The target is a HIRAN domain-containing protein from Gammaproteobacteria.

Target sequence: MLLQESPLAGYQYHRAPGIWQFLQIGETLRLRREPANRYDRNAISVWFKNEHLGYVPRSENRTLAQMMDRGELLEGRIVRLLEDDNPWRRIRFSVFLST

Starting antibody Fv, with heavy (HC) and light (LC) chains each numbered sequentially: VH: QVQLQQSGAELVKPGASVKLSCKASGYTFTLYIMYWVKQRPGQGLEWIGEIYPYPGKTNFNEKFKSKATLTVDKSSSTAYMQLSSLTSEDSAVYYCTRKGKTEYWGQGTLVTVSA VL: DIQMTQSPASLSVSVGETVTITCRASENIDNFLAWYQQKQGKSPQLLVYAASRLGDGVPSRFSGSGSGTQYSLKINSLQSEDFGSYYCQHMYEYPYTFGGGTKLEIK

Modelled complex:
């Protein structure tokens, strides 16, 4: 079940620039809850295989974090890749409730 | 058009240091990671490390951690690699390369360490 | 560190032949693999990324395949401009090691 579509937050601070050529539309992303994150207690990190790409945006993560904290299994999928000058426009992903 | 222009050949003595440059143009410098690669004749290619021009984060092949220092000057869109305590083993061609959907490589800088 | 064992080290072949070069990774690299071509006196050039995807402008006679620890580069109908050195590189985890290279020579 599709829950939301979000831009990737923090693109330039993590591994996405280094592995850009390995990313493609439709690839599965793992979501990892970070309840101990010092900057955002609702933080959800976004991963491609073992590579940390960034985060679900702070403004869009509360409901997803609550779902994950009660044991719901969420996954992501890349829906847009652009080599844009604005890092917020480079990667978009959808979030699904896994079955 | 993306271009990486590397500094000219260096002839240096053992024990000295050298600072190599890689001037980037044709793209937003801060959005793309830069790799550095070493090639000695007959030895193939070695990955030295990488730098994220912003915020300046680096990751190294441990073999090169004490040998190479990677920096950038964002205002001039230039990446630098300093090689310290040079020995004959450091005689090589050094490349910078910008990662992305399309890869771009500099032309290489020859470093010759000679007594 | 993940070691990349590339074979053969050198190969002497004629124009028009088909060539296969292999890389074995010491552990799973999950298709985080690239192939490079380097001509004498030139910078390396990307041929294949993500194990099987051709780089921009790369002729279709080149193809990459494999998964896990076993990867191959195939060159169909070799052309005179294909002679040079070939390297694989993984980008699964640091350090991003290269294979030892394959020198492709005209027979």
């Amino acid at each position: 079940m599709l829950l939301q579509e979000s831009p990737l937050a923090g693109y330039q601070y993590h591994r996405a620039p280094g592995i850009w050529q390995f990313l493609q539309i439709g690839e599965t992303l793992r979501l990892r809850r970070e309840p101990a994150n010092r900057y955002d207690r609702n933080a959800i990190s976004v991963w491609f295989k073992n590579e940390h790409l960034g985060y679900v945006p702070r403004s869009e993560n509360r409901t997803l974090a609550q779902m994950m904290d009660r044991g719901e299994l969420l996954e992501g999928r890349i829906v847009r890749l652009l080599e844009d000058d604005n890092p917020w426009r480079r990667i978009r992903f959808s979030v699904f409730l896994s079955t | 058009q993306v271009q990486l222009q590397q500094s000219g050949a260096e002839l240096v003595k053992p024990g000295a240091s050298v600072k190599l440059s890689c001037k980037a143009s044709g793209y937003t410098f801060t959005l793309y990671i830069m790799y550095w690669v070493k090639q000695r004749p007959g030895q193939g290619l070695e990955w030295i490390g990488e730098i994220y021009p912003y915020p300046g984060k680096t990751n190294f092949n441990e073999k090169f951690k004490s040998k190479a220092t990677l920096t950038v000057d964002k205002s001039s869109s230039t990446a630098y690699m300093q090689l310290s305590s040079l020995t004959s083993e450091d005689s090589a061609v050094y490349y910078c390369t910008r990662k992305g959907k399309t890869e771009y490589w500099g032309q290489g800088t020859l470093v010759t360490v000679s007594a | 560190d993940i070691q990349m064992t590339q074979s053969p080290a050198s190969l002497s072949v004629s124009v028009g032949e088909t060539v296969t070069i292999t890389c074995r990774a010491s552990e799973n690299i999950d298709n985080f693999l690239a192939w490079y071509q380097q001509k004498q006196g030139k910078s390396p050039q990307l041929l294949v990324y993500a194990a099987s995807r051709l780089g921009d402008g790369v002729p279709s006679r080149f193809s990459g395949s494999g998964s896990g620890t076993q990867y191959s580069l195939k060159i169909n109908s070799l052309q005179s401009e294909d002679f040079g050195s070939y390297y694989c590189q993984h980008m699964y985890e640091y350090p991003y090691t290269f294979g030892g290279g394959t020198k492709l020579e005209i027979k």

Binding was never measured, and every structure and outcome here is a computed prediction.

The first mutant, HC Tyr32His, is predicted to bind about as tightly as the starting design, which remains the reference. In CDR-H1, the tyrosine donates or accepts a hydrogen bond at the target's Arg90, while the shorter histidine only grazes that residue. The bond seems to be worth little, or is offset by small adjustments elsewhere.

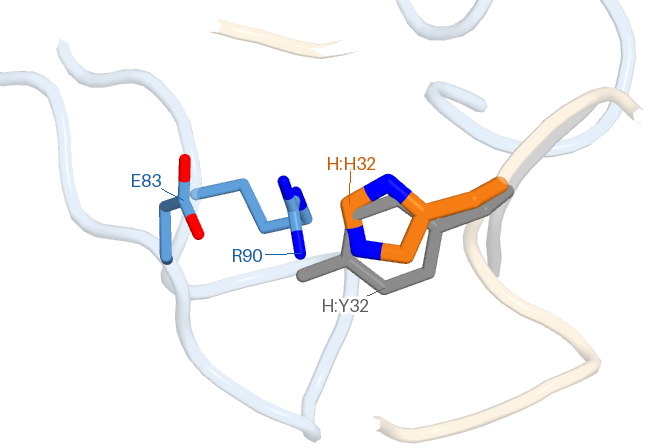
HC Tyr32His beside target Glu83 and Arg90, with the old side chain in gray, the new one in orange and target residues in blue. Dashes in these pictures mark polar contacts in a single prediction; some don't hold up in repeat predictions, and the text doesn't count them.

Together, HC Tyr32Trp and HC Tyr54Phe are predicted to stabilize the complex, and this mutant becomes the reference. The tryptophan gives up the hydrogen bond but lays its broad ring against target Trp20, Glu83 and Arg90. In CDR-H2, the phenylalanine keeps the tyrosine's contact with target Tyr13 and also reaches Gln12. Both changes extend the packing, and this mutant cannot divide the credit between them.

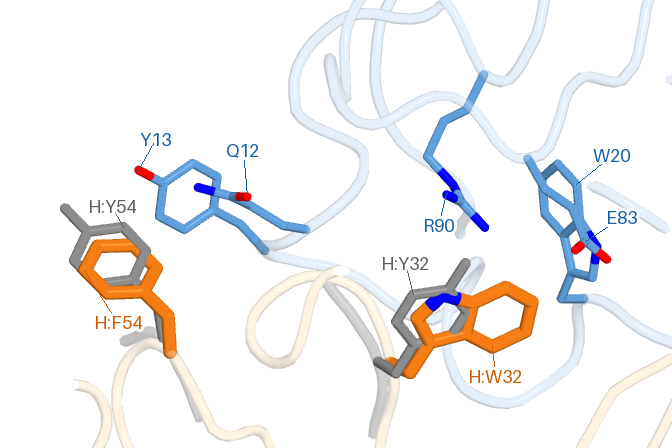
HC Tyr32Trp and Tyr54Phe with target Gln12, Tyr13, Trp20, Glu83 and Arg90.

LC Asp30Tyr is predicted to destabilize the complex severely. The CDR-L1 aspartate rests against Lys49 in a target loop, holding it with a salt bridge and a backbone hydrogen bond. With tyrosine there is no reliable docked arrangement to inspect, but replacing a compact charge partner with a bulky neutral ring is a likely cause.

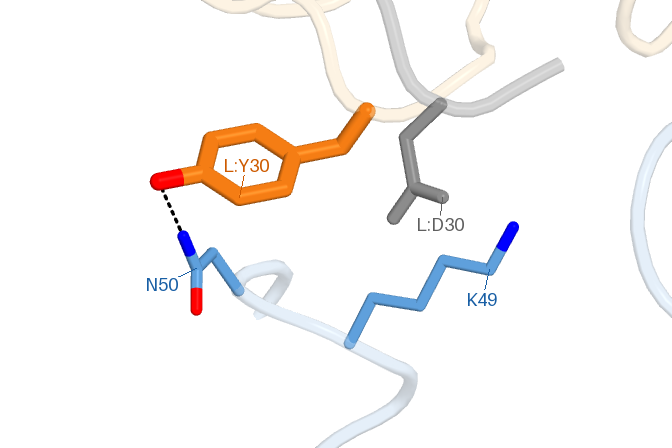
LC Asp30Tyr near target Lys49 and Asn50.

With HC Ile33Tyr, the antibody is predicted to bind more tightly, and the change is kept. Like isoleucine, tyrosine covers Pro17 and Gly18 in a helical stretch of the target, but its hydroxyl also hydrogen bonds to Arg15. That arginine loses its salt bridge with HC Glu50, so a side chain combining packing with a polar tip appears to be worth the trade.

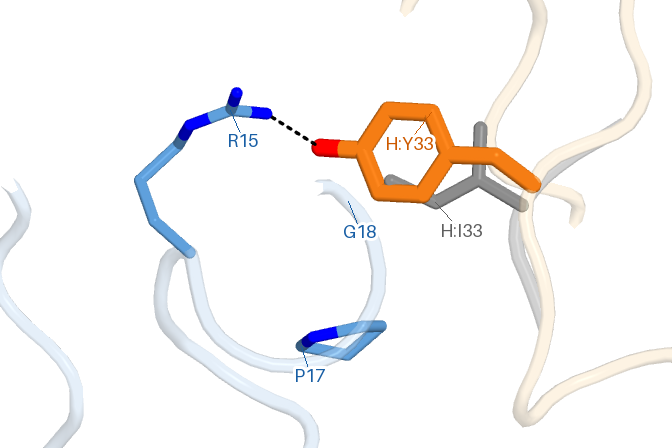
HC Ile33Tyr with target Arg15, Pro17 and Gly18.

Much weaker binding is predicted for HC Leu31Gly. The leucine lies against target Asp85, and glycine has no side chain to fill that space, although its backbone finds a hydrogen bond to target Arg90. HC Trp32 loses its packing against Arg90 and HC Tyr33 its bond to Arg15, suggesting that a more flexible CDR-H1 positions its aromatic residues less well.

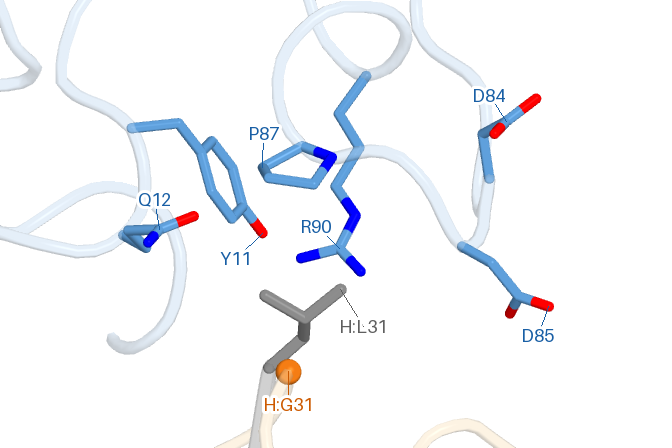
HC Leu31Gly near target Asp85, Pro87 and Arg90.

HC Glu103Leu is predicted to destabilize the complex considerably. The CDR-H3 glutamate accepts a hydrogen bond from target Gln21, which leucine cannot do, and the new side chain hardly reaches it. The backbone bond from HC Gly100 to Gln21 goes too. HC Lys99 picks up contacts with target Gly18, but these apparently do not compensate.

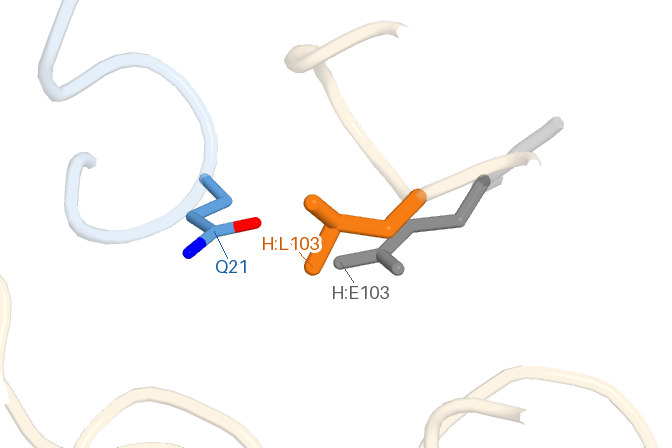
HC Glu103Leu beside target Gln21.

The HC Tyr33Asp mutant is predicted to bind far more weakly. Aspartate still touches target Pro17 and Gly18, but despite its charge it does not engage Arg15, and HC Tyr35 loses its hydrogen bond to the Gly18 backbone. The carboxylate is probably too short to reach the arginine and costly to strip of water against this largely nonpolar patch.

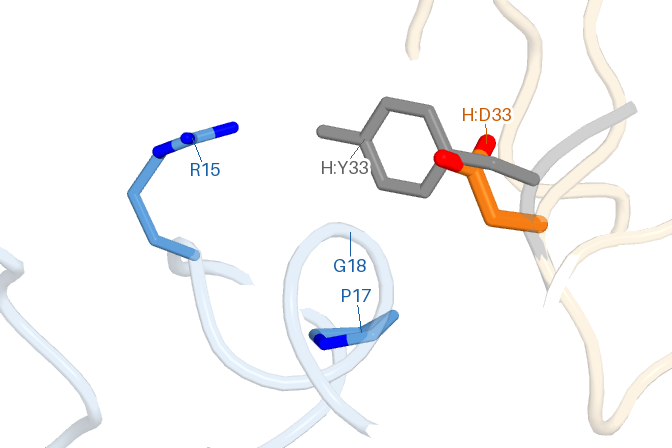
HC Tyr33Asp with target Arg15, Pro17 and Gly18.

Reversing a charge in CDR-L2 with LC Arg53Glu is predicted to destabilize the complex greatly. Both side chains lie against target Gln24, so the direct contacts do not explain the loss. One possibility is repulsion from target Glu27, close to Gln24 in sequence.

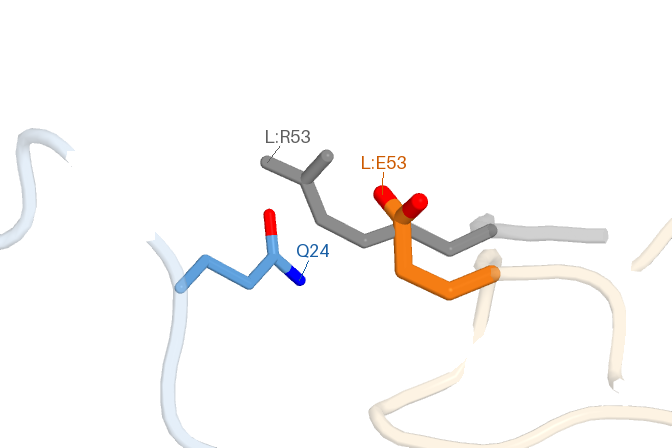
LC Arg53Glu beside target Gln24.

HC Tyr52Leu leaves predicted binding essentially unchanged, and the reference stands. Leucine retains the tyrosine's packing against target Gln12 and Pro17 but cannot make its hydrogen bond to the Gln12 backbone. Meanwhile target Arg15 switches from HC Tyr33 back to HC Glu50. Covering this surface seems to matter more than supplying the hydroxyl.

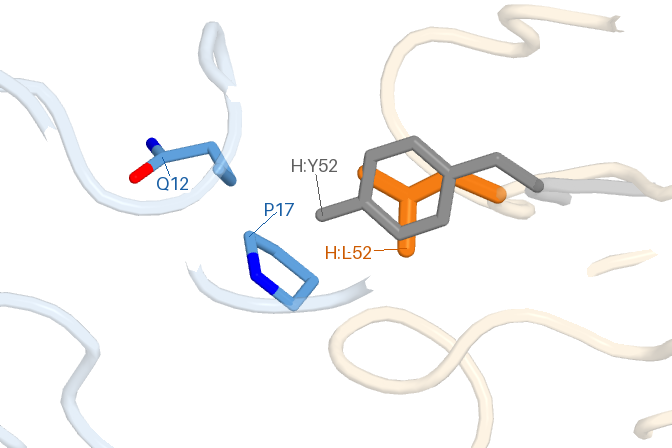
HC Tyr52Leu with target Gln12 and Pro17.

For HC Lys101Leu, the prediction is a far less stable complex. The CDR-H3 lysine runs along target Gln21 and hydrogen bonds to the backbone of Leu23. Leucine keeps the packing and makes a backbone bond to target Glu83, but the Leu23 bond is lost, as are those from HC Gly100 and HC Glu103 to Gln21. A long, positively charged side chain may help seat the loop near acidic Glu83.

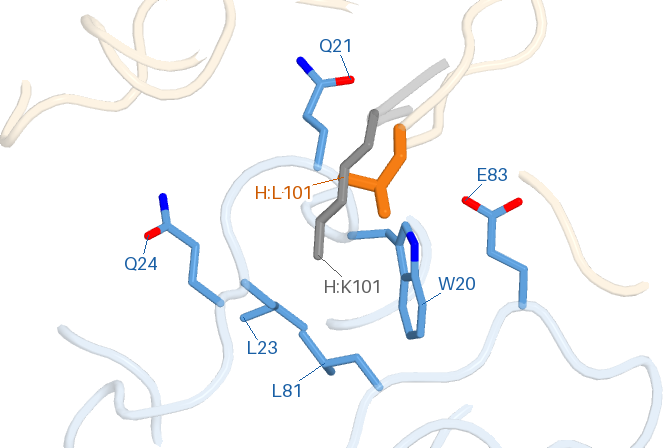
HC Lys101Leu among target Gln21, Leu23 and Glu83.

HC Trp32His is predicted to bind more weakly. The smaller ring loses target Trp20 and only brushes Glu83 and Arg90. Since histidine earlier matched tyrosine, tryptophan looks the best of the three, probably because it spans all these residues. That supports a role for it in the earlier double change, though HC Phe54 remains untested alone.

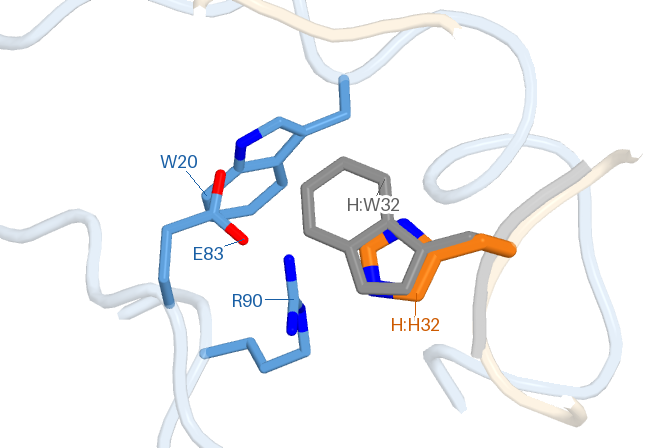
HC Trp32His with target Trp20, Glu83 and Arg90.

LC Ala50Leu is predicted to destabilize the complex sharply. The CDR-L2 alanine is only just in contact with target Phe22 and Gln24, whereas leucine packs against Phe22. However, HC Gly100 and HC Glu103 lose their hydrogen bonds to target Gln21, and LC Asp30 loses its backbone bond to target Lys49. The extra bulk may act as a wedge, making a local contact at the expense of the wider fit.

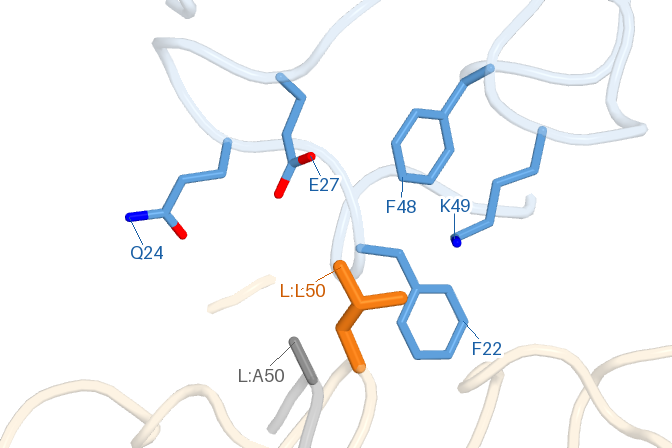
LC Ala50Leu near target Phe22, Gln24 and Lys49.

Combining LC Leu33Asn with LC Arg53Lys is predicted neither to stabilize nor to destabilize the complex appreciably, and neither is kept. LC position 33 stays on the fringe of target Phe22, and lysine lies against target Gln24 as arginine does. Set beside the glutamate result, this suggests that positive charge matters more at LC position 53 than the particular side chain.

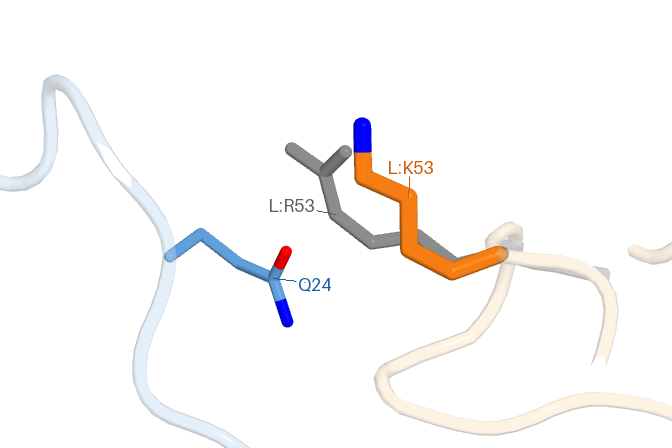
LC Arg53Lys beside target Gln24.

Tighter binding is predicted for LC Tyr49Leu, which becomes the new reference. At this framework position, tyrosine contacts target Gln21, while leucine packs against both Gln21 and Phe22. LC Arg53 gains a hydrogen bond to the Gln21 backbone and HC Lys99 closes in on that residue, although the HC Gly100 bond to it is lost. The smaller side chain plausibly lets this helical turn settle more snugly between the chains.

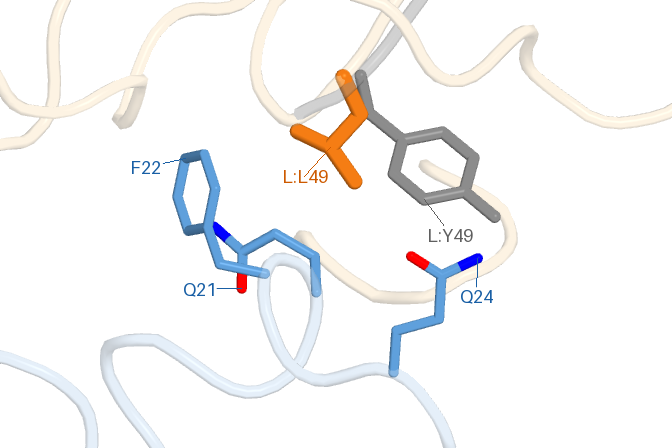
LC Tyr49Leu with target Gln21, Phe22 and Gln24.

HC Pro55Trp is predicted to stabilize the complex further and is carried forward. By this stage the CDR-H2 proline has no persistent contact with the target, whereas tryptophan reaches Tyr13. HC Phe54 regains its packing on target Gln12 and Tyr13, and HC Tyr52 its hydrogen bond to the Gln12 backbone. The added aromatic surface seems to anchor the whole loop.

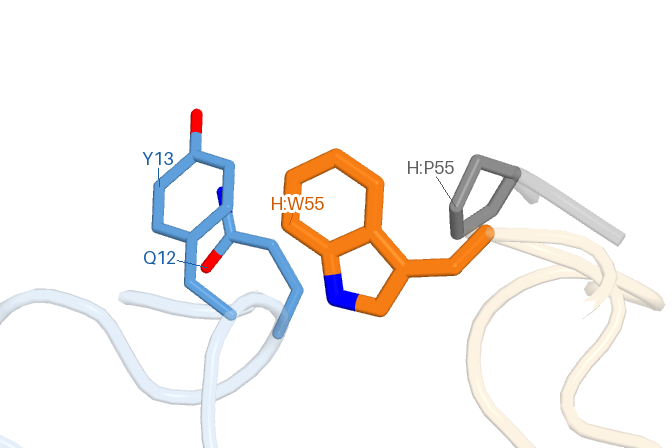
HC Pro55Trp with target Gln12 and Tyr13.

The LC Leu33Tyr mutant is predicted to bind much as the reference does, and is not adopted. Neither side chain makes more than glancing contact with target Phe22. As with asparagine earlier, the indifference suggests that this position contributes little directly.

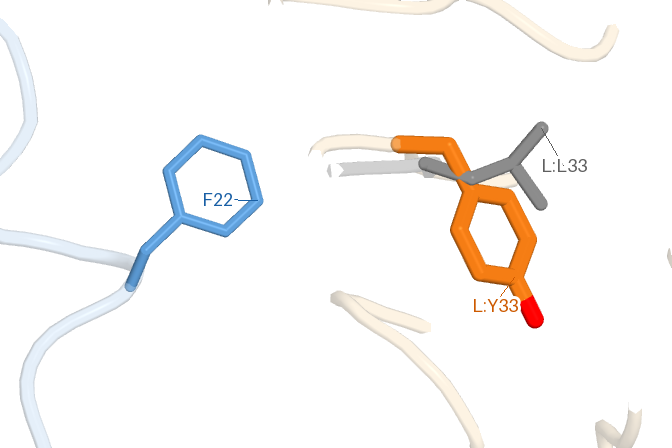
LC Leu33Tyr near target Phe22.

In CDR-L3, LC Tyr92Lys makes no real difference to predicted stability, so the tyrosine stays. It hydrogen bonds to target Asn50 in the starting design but now only skims it. Lysine comes marginally within reach of target Glu51 without forming a salt bridge, which fits a tolerant position at the rim.

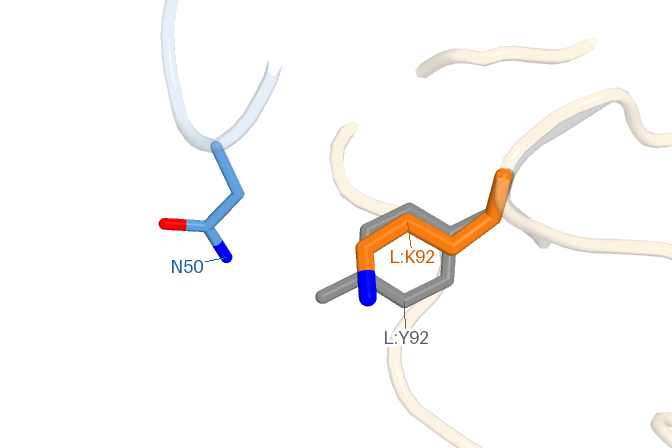
LC Tyr92Lys near target Asn50.

HC Leu31Asp is predicted to bind more weakly and is set aside. Aspartate forms a salt bridge with target Arg90 and a hydrogen bond to Gln12, but gives up the leucine's packing against Asp85 and Pro87. HC Trp32 loses contact with Arg90, and LC Asp30 loses its salt bridge to target Lys49. As with glycine, a new polar link to Arg90 appears to be a poor exchange for the packing around it.

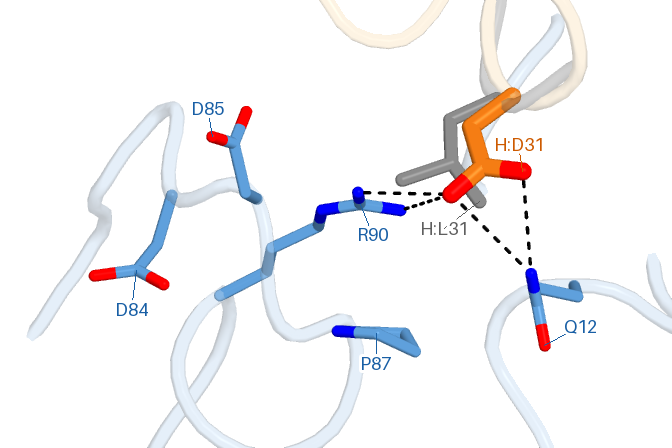
HC Leu31Asp among target Gln12, Asp85, Pro87 and Arg90.

The best design carries HC Tyr32Trp, Ile33Tyr, Tyr54Phe and Pro55Trp together with LC Tyr49Leu. It is predicted to bind much more tightly than the starting antibody, with a confidently modelled interface.

Final sequence: VH: QVQLQQSGAELVKPGASVKLSCKASGYTFTLWYMYWVKQRPGQGLEWIGEIYPFWGKTNFNEKFKSKATLTVDKSSSTAYMQLSSLTSEDSAVYYCTRKGKTEYWGQGTLVTVSA VL: DIQMTQSPASLSVSVGETVTITCRASENIDNFLAWYQQKQGKSPQLLVLAASRLGDGVPSRFSGSGSGTQYSLKINSLQSEDFGSYYCQHMYEYPYTFGGGTKLEIK

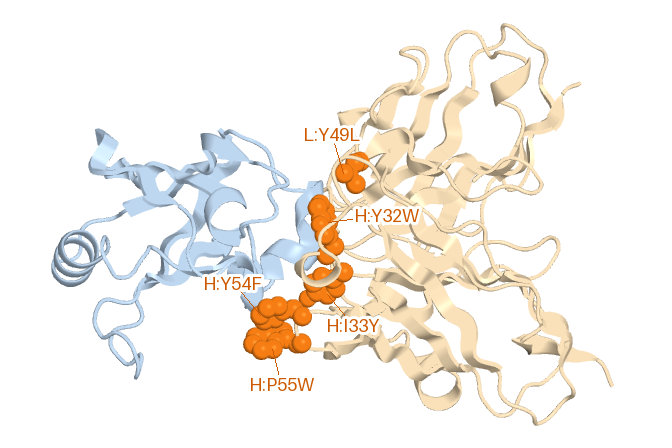
The final complex, with the target in pale blue, the antibody in pale orange and the side chains that differ from the start as orange spheres.

Against this target, the predictions favor broad packing by the heavy chain. That means leucine at HC 31 against Asp85 and Pro87, tryptophan at HC 32 across Trp20, Glu83 and Arg90, and tyrosine at HC 33 to cover Pro17 and Gly18 while reaching Arg15. Aromatic rings at HC 54 and 55 suit target Tyr13, and either tyrosine or leucine serves at HC 52. Around target Phe22, they favor restraint, with leucine at LC 49 and a small residue at LC 50. LC Phe32 and Met91 also pack on Phe22, and LC Tyr94 and Tyr96 hydrogen bond to Arg15, though none of these is varied.

The predictions also favor keeping aspartate at LC 30 opposite target Lys49, a positive side chain at LC 53, and HC Lys101 and Glu103 in CDR-H3, while LC 33 and 92 tolerate the changes tried. They argue against replacing those charged residues with hydrophobic or oppositely charged ones, adding bulk at LC 50, and trading CDR-H1 packing for glycine or aspartate, even when the exchange creates a new hydrogen bond or salt bridge.